# Fitting a minibinder to a bacterial cytoplasmic protein

The surface this binder covers is made of a long helix, a neighbouring strand that runs into a proline loop, and a second, positively charged loop off to one side. Helix and strand offer mostly hydrophobic side chains, with charges around the rim. The target is a cytoplasmic protein from unclassified Gammaproteobacteria, possibly just one domain of it.

Target sequence: MTEKELPEINMEEDNLYEQTTYTDRKMGSILKLIPINKDGSRDDSRKIIFIGQTQLLTPAGALPINFQMPENSLESSVDQFGEYASKALEEAMKKLEDMRKESESSIIVPNAGDGQPRN

Starting binder, 71 residues: SDEIYDKLEQLVGGARMVAKIMDGEDAERLLRIADEVEEALESGEDDEEYLRRLAEKASELQLEALMRKAQ

Structure prediction before any mutation:
């Protein structure tokens, strides 16, 4: 009777970037994302983004670490790469700790007896 | 092979990066294993079984330190 439309995969044209990858072929890469319009011209209303990528080799496999750097040049991104990578790792460790604590929280199922304070 | 040397170079960088967010004995162990791996690389060590054991030790020390920090 009725046919459902299949989902489509469309690019978000107002989120388009020209991407260049810079790598040292060993420790990691920096992605430079220059915002562009659909016709390929630069979109000056959006800022250039630098994303660092590296990985840790663990017994369970490679752990990817990705982090946006608020730098405005490739040179400063290279200079600050290690510091942002360490910050990203520390934030990931805090997130894992928070998730573990939530799963270990026994549980409070009901709030029926806690009543709001009165008077 | 060149693959194990590339892996060991990454492990030196990883151990030093993890050591930056550790303190005490974990930071010291990570810096020592990074130095041991770096010495093997600089000396041209070519015993592949030894190099693989060294890589395993470095990666295990990194994981153990991360697990202790998450407690």
């Amino acid at each position: 009777m009725t046919e459902k439309e299949l989902p489509e995969i469309n690019m978000e044209e107002d989120n388009l970037y020209e991407q260049t990858t810079y790598t040292d072929r060993k420790m990691g890469s920096i992605l430079k994302l220059i915002p562009i319009n659909k016709d390929g011209s630069r979109d000056d209303s959006r800022k250039i983004i630098f994303i660092g990528q590296t990985q840790l080799l663990t017994p369970a496999g490679a752990l990817p670490i990705n982090f946006q750097m608020p730098e405005n040049s490739l040179e400063s991104s290279v200079d600050q790469f290690g510091e942002y990578a360490s910050k990203a790792l520390e934030e990931a460790m805090k997130k894992l700790e928070d998730m573990r604590k939530e799963s270990e929280s026994s549980i409070i199922v009901p709030n029926a007896g806690d009543g709001q304070p009165r008077n | 092979s060149d693959e194990i040397y590339d892996k060991l170079e990454q492990l030196v960088g990883g151990a030093r990066m993890v050591a930056k967010i550790m303190d005490g004995e974990d930071a010291e162990r990570l810096l020592r294993i990074a130095d041991e791996v770096e010495e093997a690389l600089e000396s041209g060590e070519d015993d592949e079984e030894y190099l693989r054991r060294l890589a395993e030790k470095a990666s295990e020390l990194q994981l153990e330190a991360l697990m202790r920090k998450a407690q």

The binder has three helices. The first lies against target Lys26, the strand around Leu56 and the helix around Ser86. The third runs from target Pro59 to Met93 and Arg100. Each design makes its substitutions in the binder, starting from the best design so far. Every structure and outcome here is computed, and no binding has been measured.

## The rim of the interface

The first design makes Glu60Asp in the third helix, where the glutamate only grazes target Pro59. Predicted affinity drops sharply, and the variant has no reliable placement on the target. Aspartate keeps the charge but is shorter and less comfortable in a helix, which may matter here. So faint a contact does not explain so large a loss.

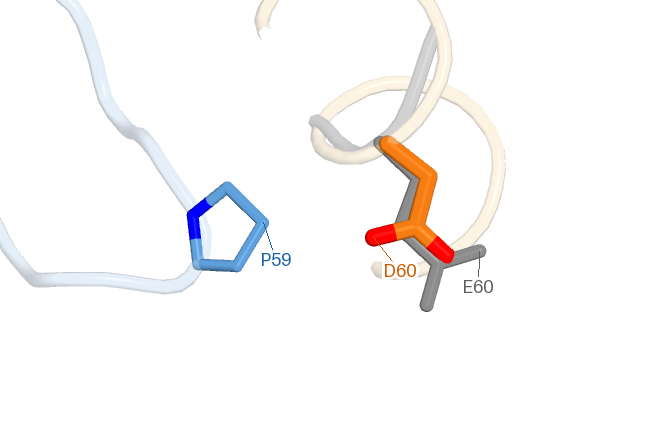
Glu60Asp beside target Pro59, laid onto the earlier design's pose, with the old side chain gray, the new one orange and target residues blue. The close-ups each come from a single predicted structure, whose polar contacts are dashed; the discussion ignores those that don't recur across predictions.

Next come Glu9Met and Lys20Leu in the first helix. Glu9 rests against target Lys26 and forms a salt bridge with it, while Lys20 pairs with target Glu83. Given these substitutions, binding is expected to weaken. Met9 still touches Lys26 and Leu20 leans on target Ser86, but neither can form a salt bridge. Binder Met17 gains contacts, while binder Ser59 leaves target Thr58. The lost charge pairing may be the cost, though this design cannot say which substitution matters.

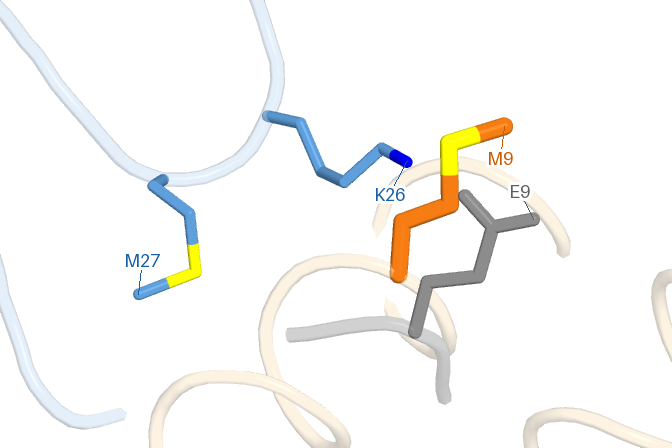
Glu9Met with target Lys26 and Met27.

Glu9Leu, on its own, replaces the same partner of target Lys26. The binder is predicted to be on par with the starting design, which stays the best so far. Leu9 lies against the lysine, and binder Met17 picks up target Ile65. Lysine has a long hydrocarbon stem, so nonpolar contact may make up for the salt bridge. That casts some suspicion on Lys20Leu in the previous design, although methionine at 9 need not behave like leucine.

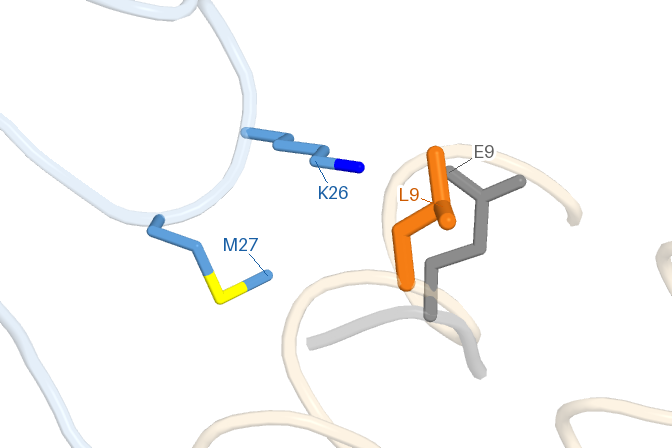
Glu9Leu with target Lys26 and Met27.

## The hydrophobic face of helix and strand

Gln62Met and Leu66Tyr both sit in the third helix. Gln62 brushes target Leu56 and Leu57, and Leu66 nestles against Leu89 and Met93 on the target helix. Modelled affinity is much worse, with no convincing bound arrangement. A rigid ring tipped with a hydroxyl may fit poorly where leucine sat, but the two substitutions cannot be separated.

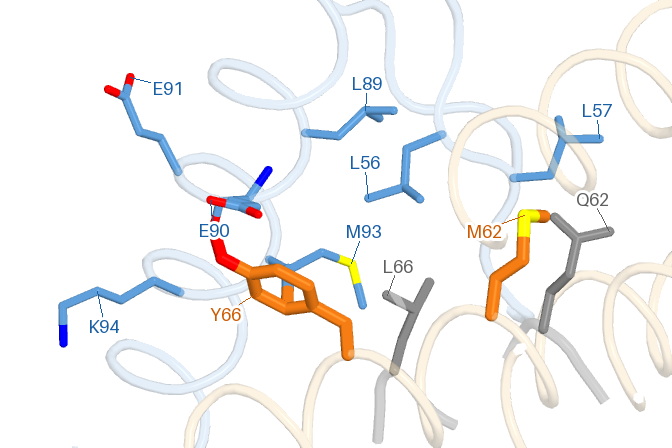
Leu66Tyr and Gln62Met with target Leu56, Leu57, Leu89 and Met93 among the surrounding residues.

The next design pairs Glu9Leu with Met17Leu. Glu9 is the salt-bridge partner of target Lys26, and Met17 touches target Leu56, Ala85 and Ser86. Carrying both, the modelled complex appears far more stable, and this becomes the best design so far.

Leu17 keeps Ala85 and Ser86 and trades Leu56 for target Leu89. At the charged loop, Leu9 touches target Arg25 as well as Lys26, binder Asp6 forms a salt bridge with Arg25, and binder Val12 meets Lys26. Less favourably, binder Arg16 comes near the like charge of Lys26, and binder Lys7 leaves target Leu57. Since Glu9Leu alone was neutral, Met17Leu probably drives the gain, at least alongside Leu9. Leucine is more compact and less flexible than methionine, and may seat the whole helix better.

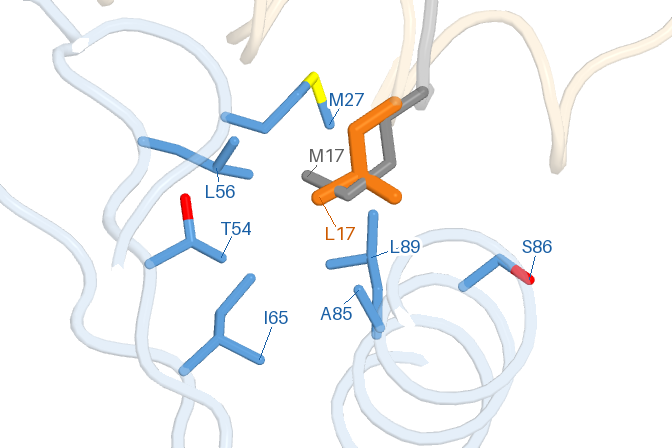
Met17Leu with target Leu56, Ala85, Ser86, Leu89 and their neighbours.

Building on Leu9 and Leu17, the next design makes Leu66Met and Ala70Val. Leu66 contacts target Leu89 and Met93, and the backbone of Ala70 hydrogen bonds to target Arg100. Predicted affinity is flat, so neither is kept. Met66 touches target Leu56 and Met93, while Val70 keeps the hydrogen bond and adds target Met93 and Glu97. Binder Lys20 and Leu63 lose some packing, so gains and losses may cancel.

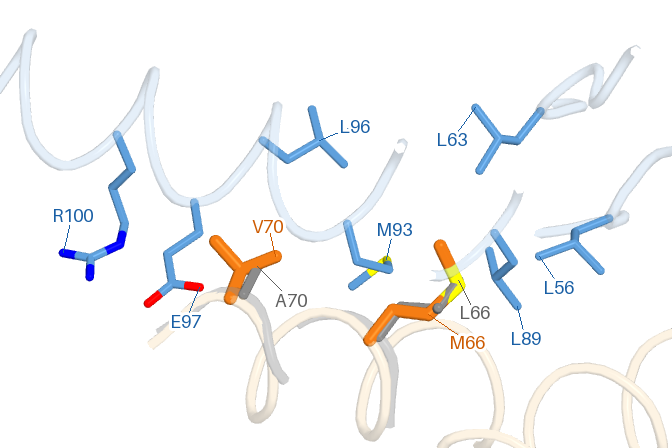
Leu66Met and Ala70Val with target Leu56, Leu89, Met93, Glu97 and Arg100 among the residues shown.

Leu63Pro changes a binder leucine that lies against target Thr58 and Pro59. Binding is expected to be greatly diminished, and the binder finds no dependable position. Proline lacks the backbone hydrogen a helix needs, so it probably distorts the third helix as well as removing the leucine's reach.

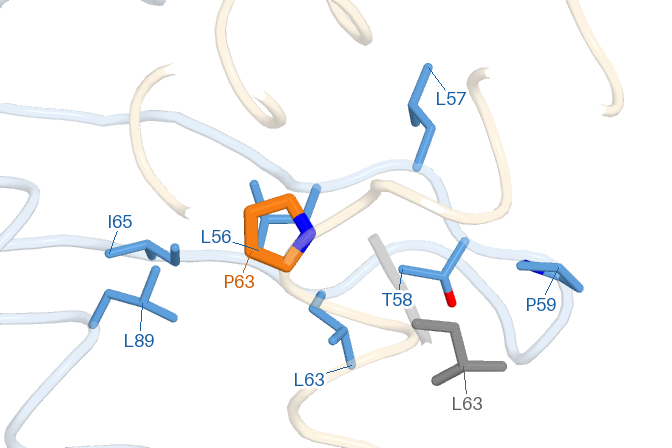
Leu63Pro laid onto the earlier design's pose, near target Leu56, Leu57, Thr58 and Pro59.

Leu17Phe and Leu63Met are then tried together. Leu17 sits on target Ala85, Ser86 and Leu89, and binder Leu63 on target Thr58 and Pro59. The result is predicted to be far inferior to the best design so far, with no trustworthy model of the complex. Phenylalanine may be too bulky for a spot so close to the target helix, though this pair alone cannot assign the blame.

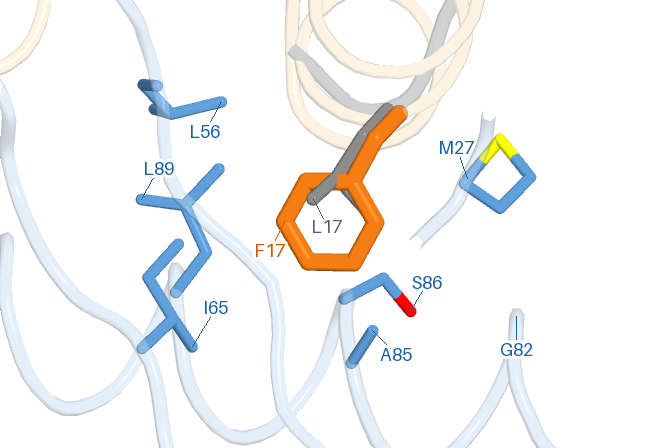
Leu17Phe laid onto the earlier design's pose, among target residues including Ala85, Ser86 and Leu89.

## The Arg25 and Lys26 loop

Tyr5His and Leu9Ala alter the start of the first helix, where Tyr5 skims target Arg25 and Leu9 covers Arg25 and Lys26. Computed affinity worsens. His5 makes no lasting contact, Ala9 reaches only Lys26, and binder Val12 loses its hold on that lysine. Both new side chains are smaller, and together they probably cover too little of the loop.

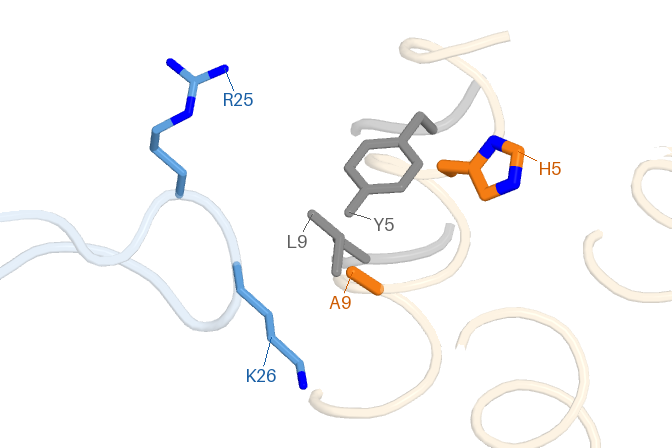
Leu9Ala and Tyr5His with target Arg25 and Lys26.

Glu38Ser moves to the second helix, whose glutamate forms a salt bridge with target Lys26. The modelled complex appears much less stable, and its arrangement becomes uncertain. Serine has neither the charge nor the length to stand in. With Glu9 already replaced, Lys26 may depend on Glu38 for an acidic partner.

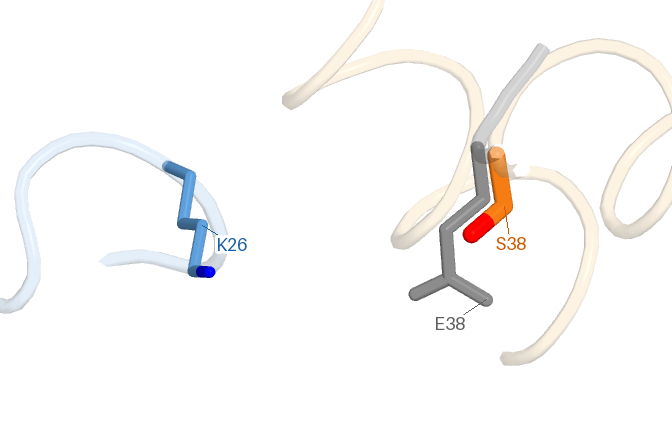
Glu38Ser with target Lys26.

Val12Glu comes with Gly13Phe. Val12 touches target Lys26, and Gly13 lies just within reach of target Lys26 and Met27. Predicted affinity is sharply down. Phe13 meets target Met27 and Thr54, but Glu12 holds no stable contact despite its opposite charge to the lysine. Binder Asp6 and Leu9 both let go of target Arg25. A ring in place of glycine may push the helix off the loop, and the missing valine could contribute too.

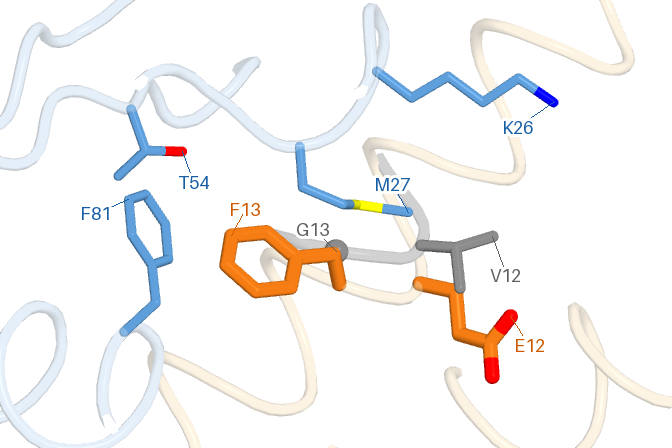
Gly13Phe and Val12Glu with target Lys26, Met27, Thr54 and Phe81.

Glu38Asp shortens the second helix's partner for target Lys26 while keeping its charge. Binding is expected to be much weaker. Asp38 makes no persistent contact with the target, and binder Leu9 slips off target Arg25. Charge alone seems insufficient, probably because the salt bridge needs glutamate's extra carbon to span the gap.

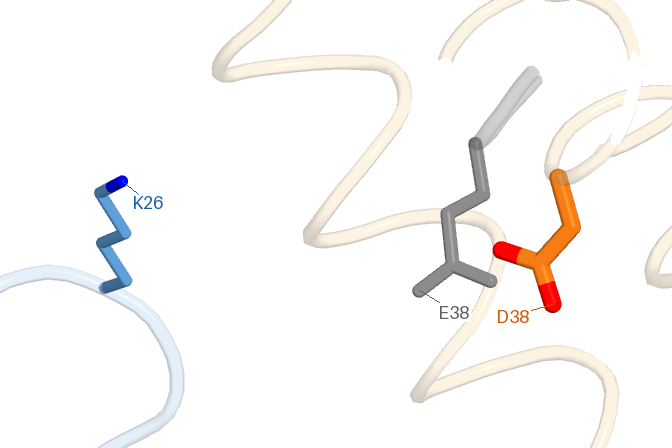
Glu38Asp with target Lys26.

## Along the third helix

Ala70Ile enlarges the residue whose backbone hydrogen bonds to target Arg100. The binder is predicted to be level with the best design so far, and the substitution is not kept. Like valine earlier, isoleucine retains that bond and adds target Met93 and Glu97, while binder Leu9 loses target Arg25. Extra contact at this end of the helix seems to buy little.

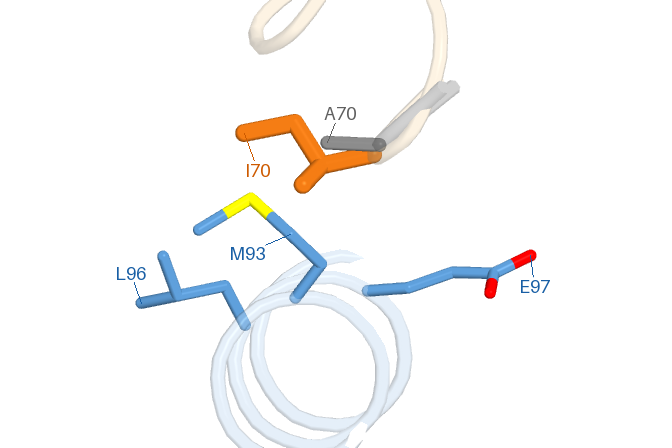
Ala70Ile with target Met93, Leu96 and Glu97.

Gln62Ile replaces the glutamine that lightly touches target Leu56 and Leu57. Modelled affinity improves, and Ile62 joins Leu9 and Leu17 in the best design so far. The isoleucine itself only grazes those leucines and target Thr58, but binder Leu66 now reaches target Leu56 and binder Lys69 rests on target Met93. A branched nonpolar side chain may settle the helix against this hydrophobic surface. That makes Tyr66 the likelier problem in the earlier Gln62Met and Leu66Tyr pair, though Met62 was never tried alone.

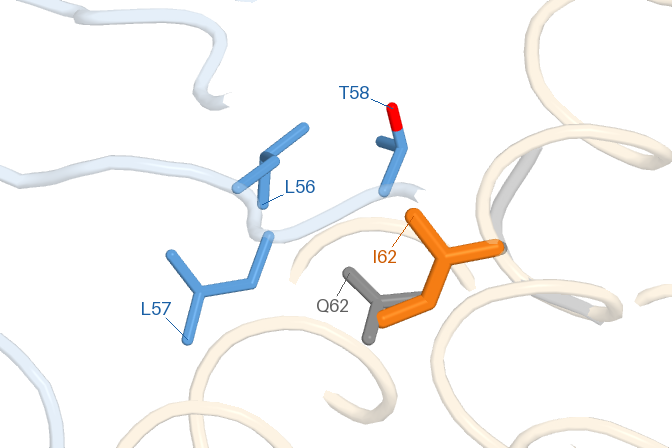
Gln62Ile with target Leu56, Leu57 and Thr58.

## Contacts at the loops and the long helix

Gly13Gln and Ile21His are next. Gly13 barely reaches target Lys26 and Met27, while Ile21 lies across target Ser86, Leu89 and Glu90. The modelled complex appears far less stable. Gln13 touches Met27, and His21 keeps the isoleucine's partners, adds target Met93 and hydrogen bonds to Ser86, including its backbone. Yet binder Asp6 and Val12 both lose the charged loop. The new contacts may not repay displacing the helix or setting a polar ring against Leu89.

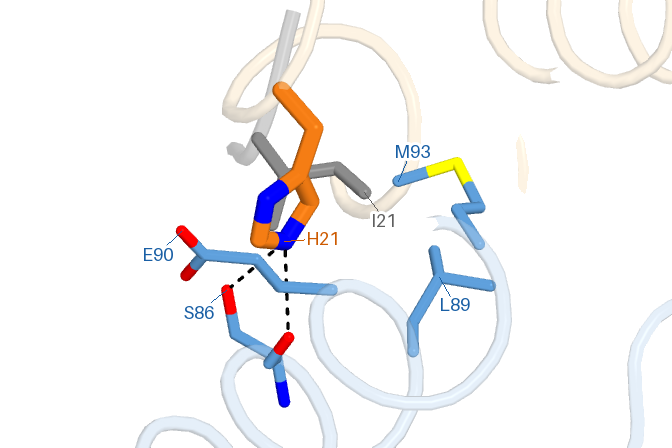
Ile21His with target Ser86, Leu89, Glu90 and Met93.

Glu38Gly removes the side chain that pairs with target Lys26. Predicted affinity is down. Gly38 has no steady contact, and binder Asp6 and Val12 come away from the loop, although the backbone of Ala70 regains target Arg100. Serine, aspartate and glycine all point to a need for a long acidic side chain here. The contacts do not explain why glycine costs less than the other two.

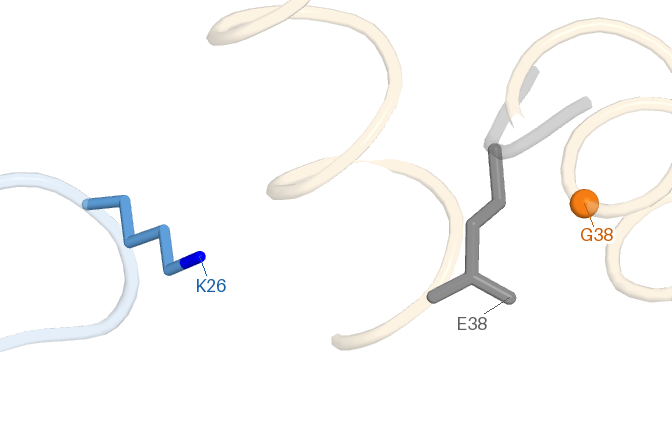
Glu38Gly with target Lys26.

Ile21Phe changes only the residue lying on target Ser86, Leu89 and Glu90. Binding is expected to be greatly reduced. Phe21 touches the same residues and binder Ala70 regains target Arg100, but neighbouring Lys20 loses both its salt bridge to target Glu83 and its contact with Ser86. A ring probably fits this spot less well than isoleucine, which would agree with the histidine design.

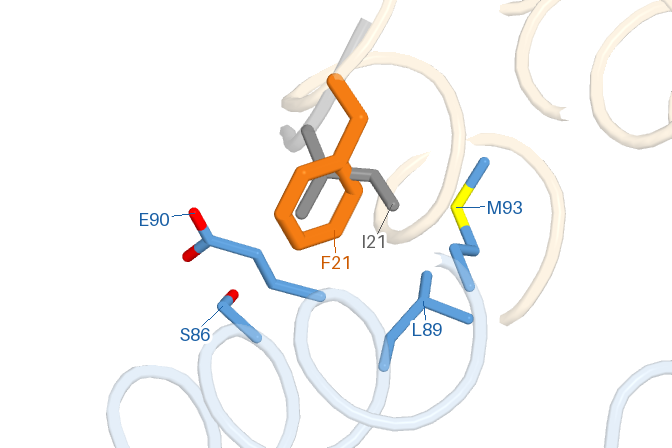
Ile21Phe with target Ser86, Leu89, Glu90 and Met93.

Leu9Ile and Gly13Asn alter the residue resting on target Lys26 and the glycine just beside target Lys26 and Met27. The binder is predicted to be inferior to the best design so far. Ile9 keeps Lys26, Asn13 touches Met27, and binder Val18 gains target Leu89, but binder Asp6 and Val12 again lose the loop. Each design with a side chain at 13 loses these contacts, suggesting that glycine allows a close approach. Each also carries a second substitution, so this remains an inference.

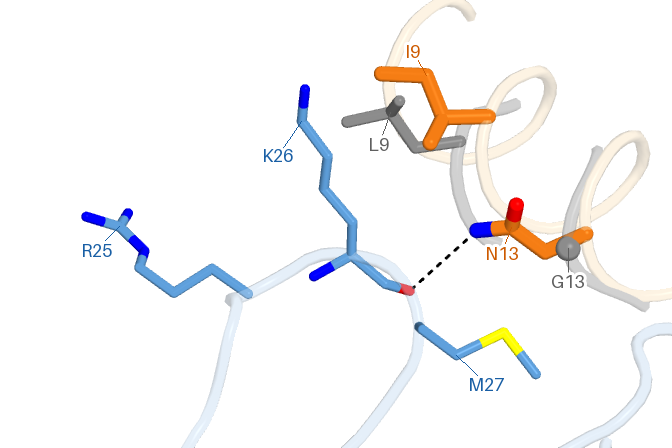
Leu9Ile and Gly13Asn with target Arg25, Lys26 and Met27.

Gln10Lys is paired with Leu63Met. Gln10 hydrogen bonds to target Gln55 and touches Leu57, while binder Leu63 covers target Thr58, Pro59 and Ala60. Computed affinity is maintained, and the pair is not carried forward. Lys10 gives up the hydrogen bond but keeps Leu57, and Met63 keeps all of the leucine's partners. Methionine seems an acceptable stand-in, which points to Phe17 as the likelier cause of the loss when Leu63Met appeared earlier.

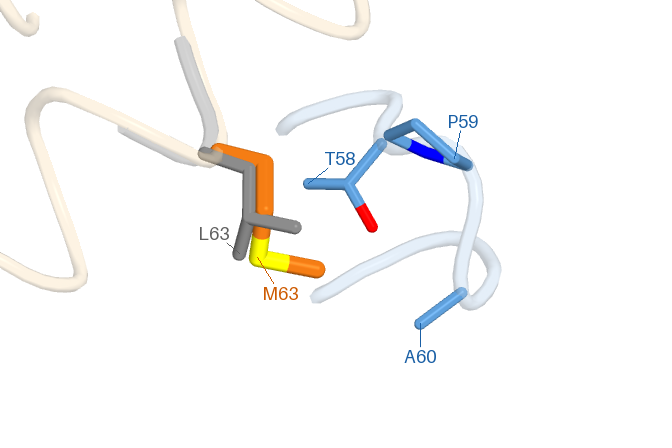
Leu63Met with target Thr58, Pro59 and Ala60.

## What this target wants

The best design overall carries Glu9Leu, Met17Leu and Gln62Ile. It is predicted to bind far better than the starting design, with a confidently modelled interface.

Its sequence: SDEIYDKLLQLVGGARLVAKIMDGEDAERLLRIADEVEEALESGEDDEEYLRRLAEKASELILEALMRKAQ

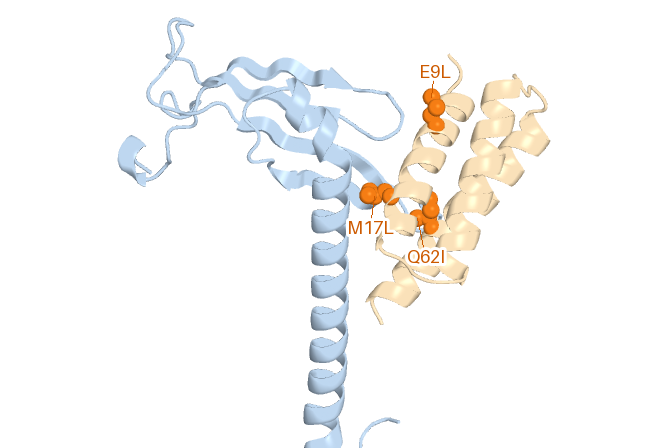
The whole final complex, with the target pale blue, the binder pale orange and the side chains that differ from the start as orange spheres.

The predictions favor medium-sized aliphatic side chains against the target's helix and strand. Binder Leu17 and Ile21 cover the area around target Ser86 and Leu89, and Leu66 spans target Leu56 and Met93, apparently helped by isoleucine at 62. Binder position 63 takes leucine or methionine against the Pro59 loop. Every design with a ring at 17, 21 or 66 fares much worse, though only Phe21 is tested alone.

At the charged loop, the predictions favor a long acid and nonpolar cover: binder Glu38 reaching target Lys26, with Leu9 and Val12 alongside, Asp6 paired with target Arg25, and glycine left at 13. Binder Lys20, which pairs with target Glu83, also looks worth keeping.

The substitutions to avoid, by these predictions, are shorter side chains at binder position 38, aspartate at 60 and proline at 63. Added contacts, as at position 70, do not by themselves raise predicted affinity. The favored designs fit the hydrophobic face while keeping hold of the charged loop.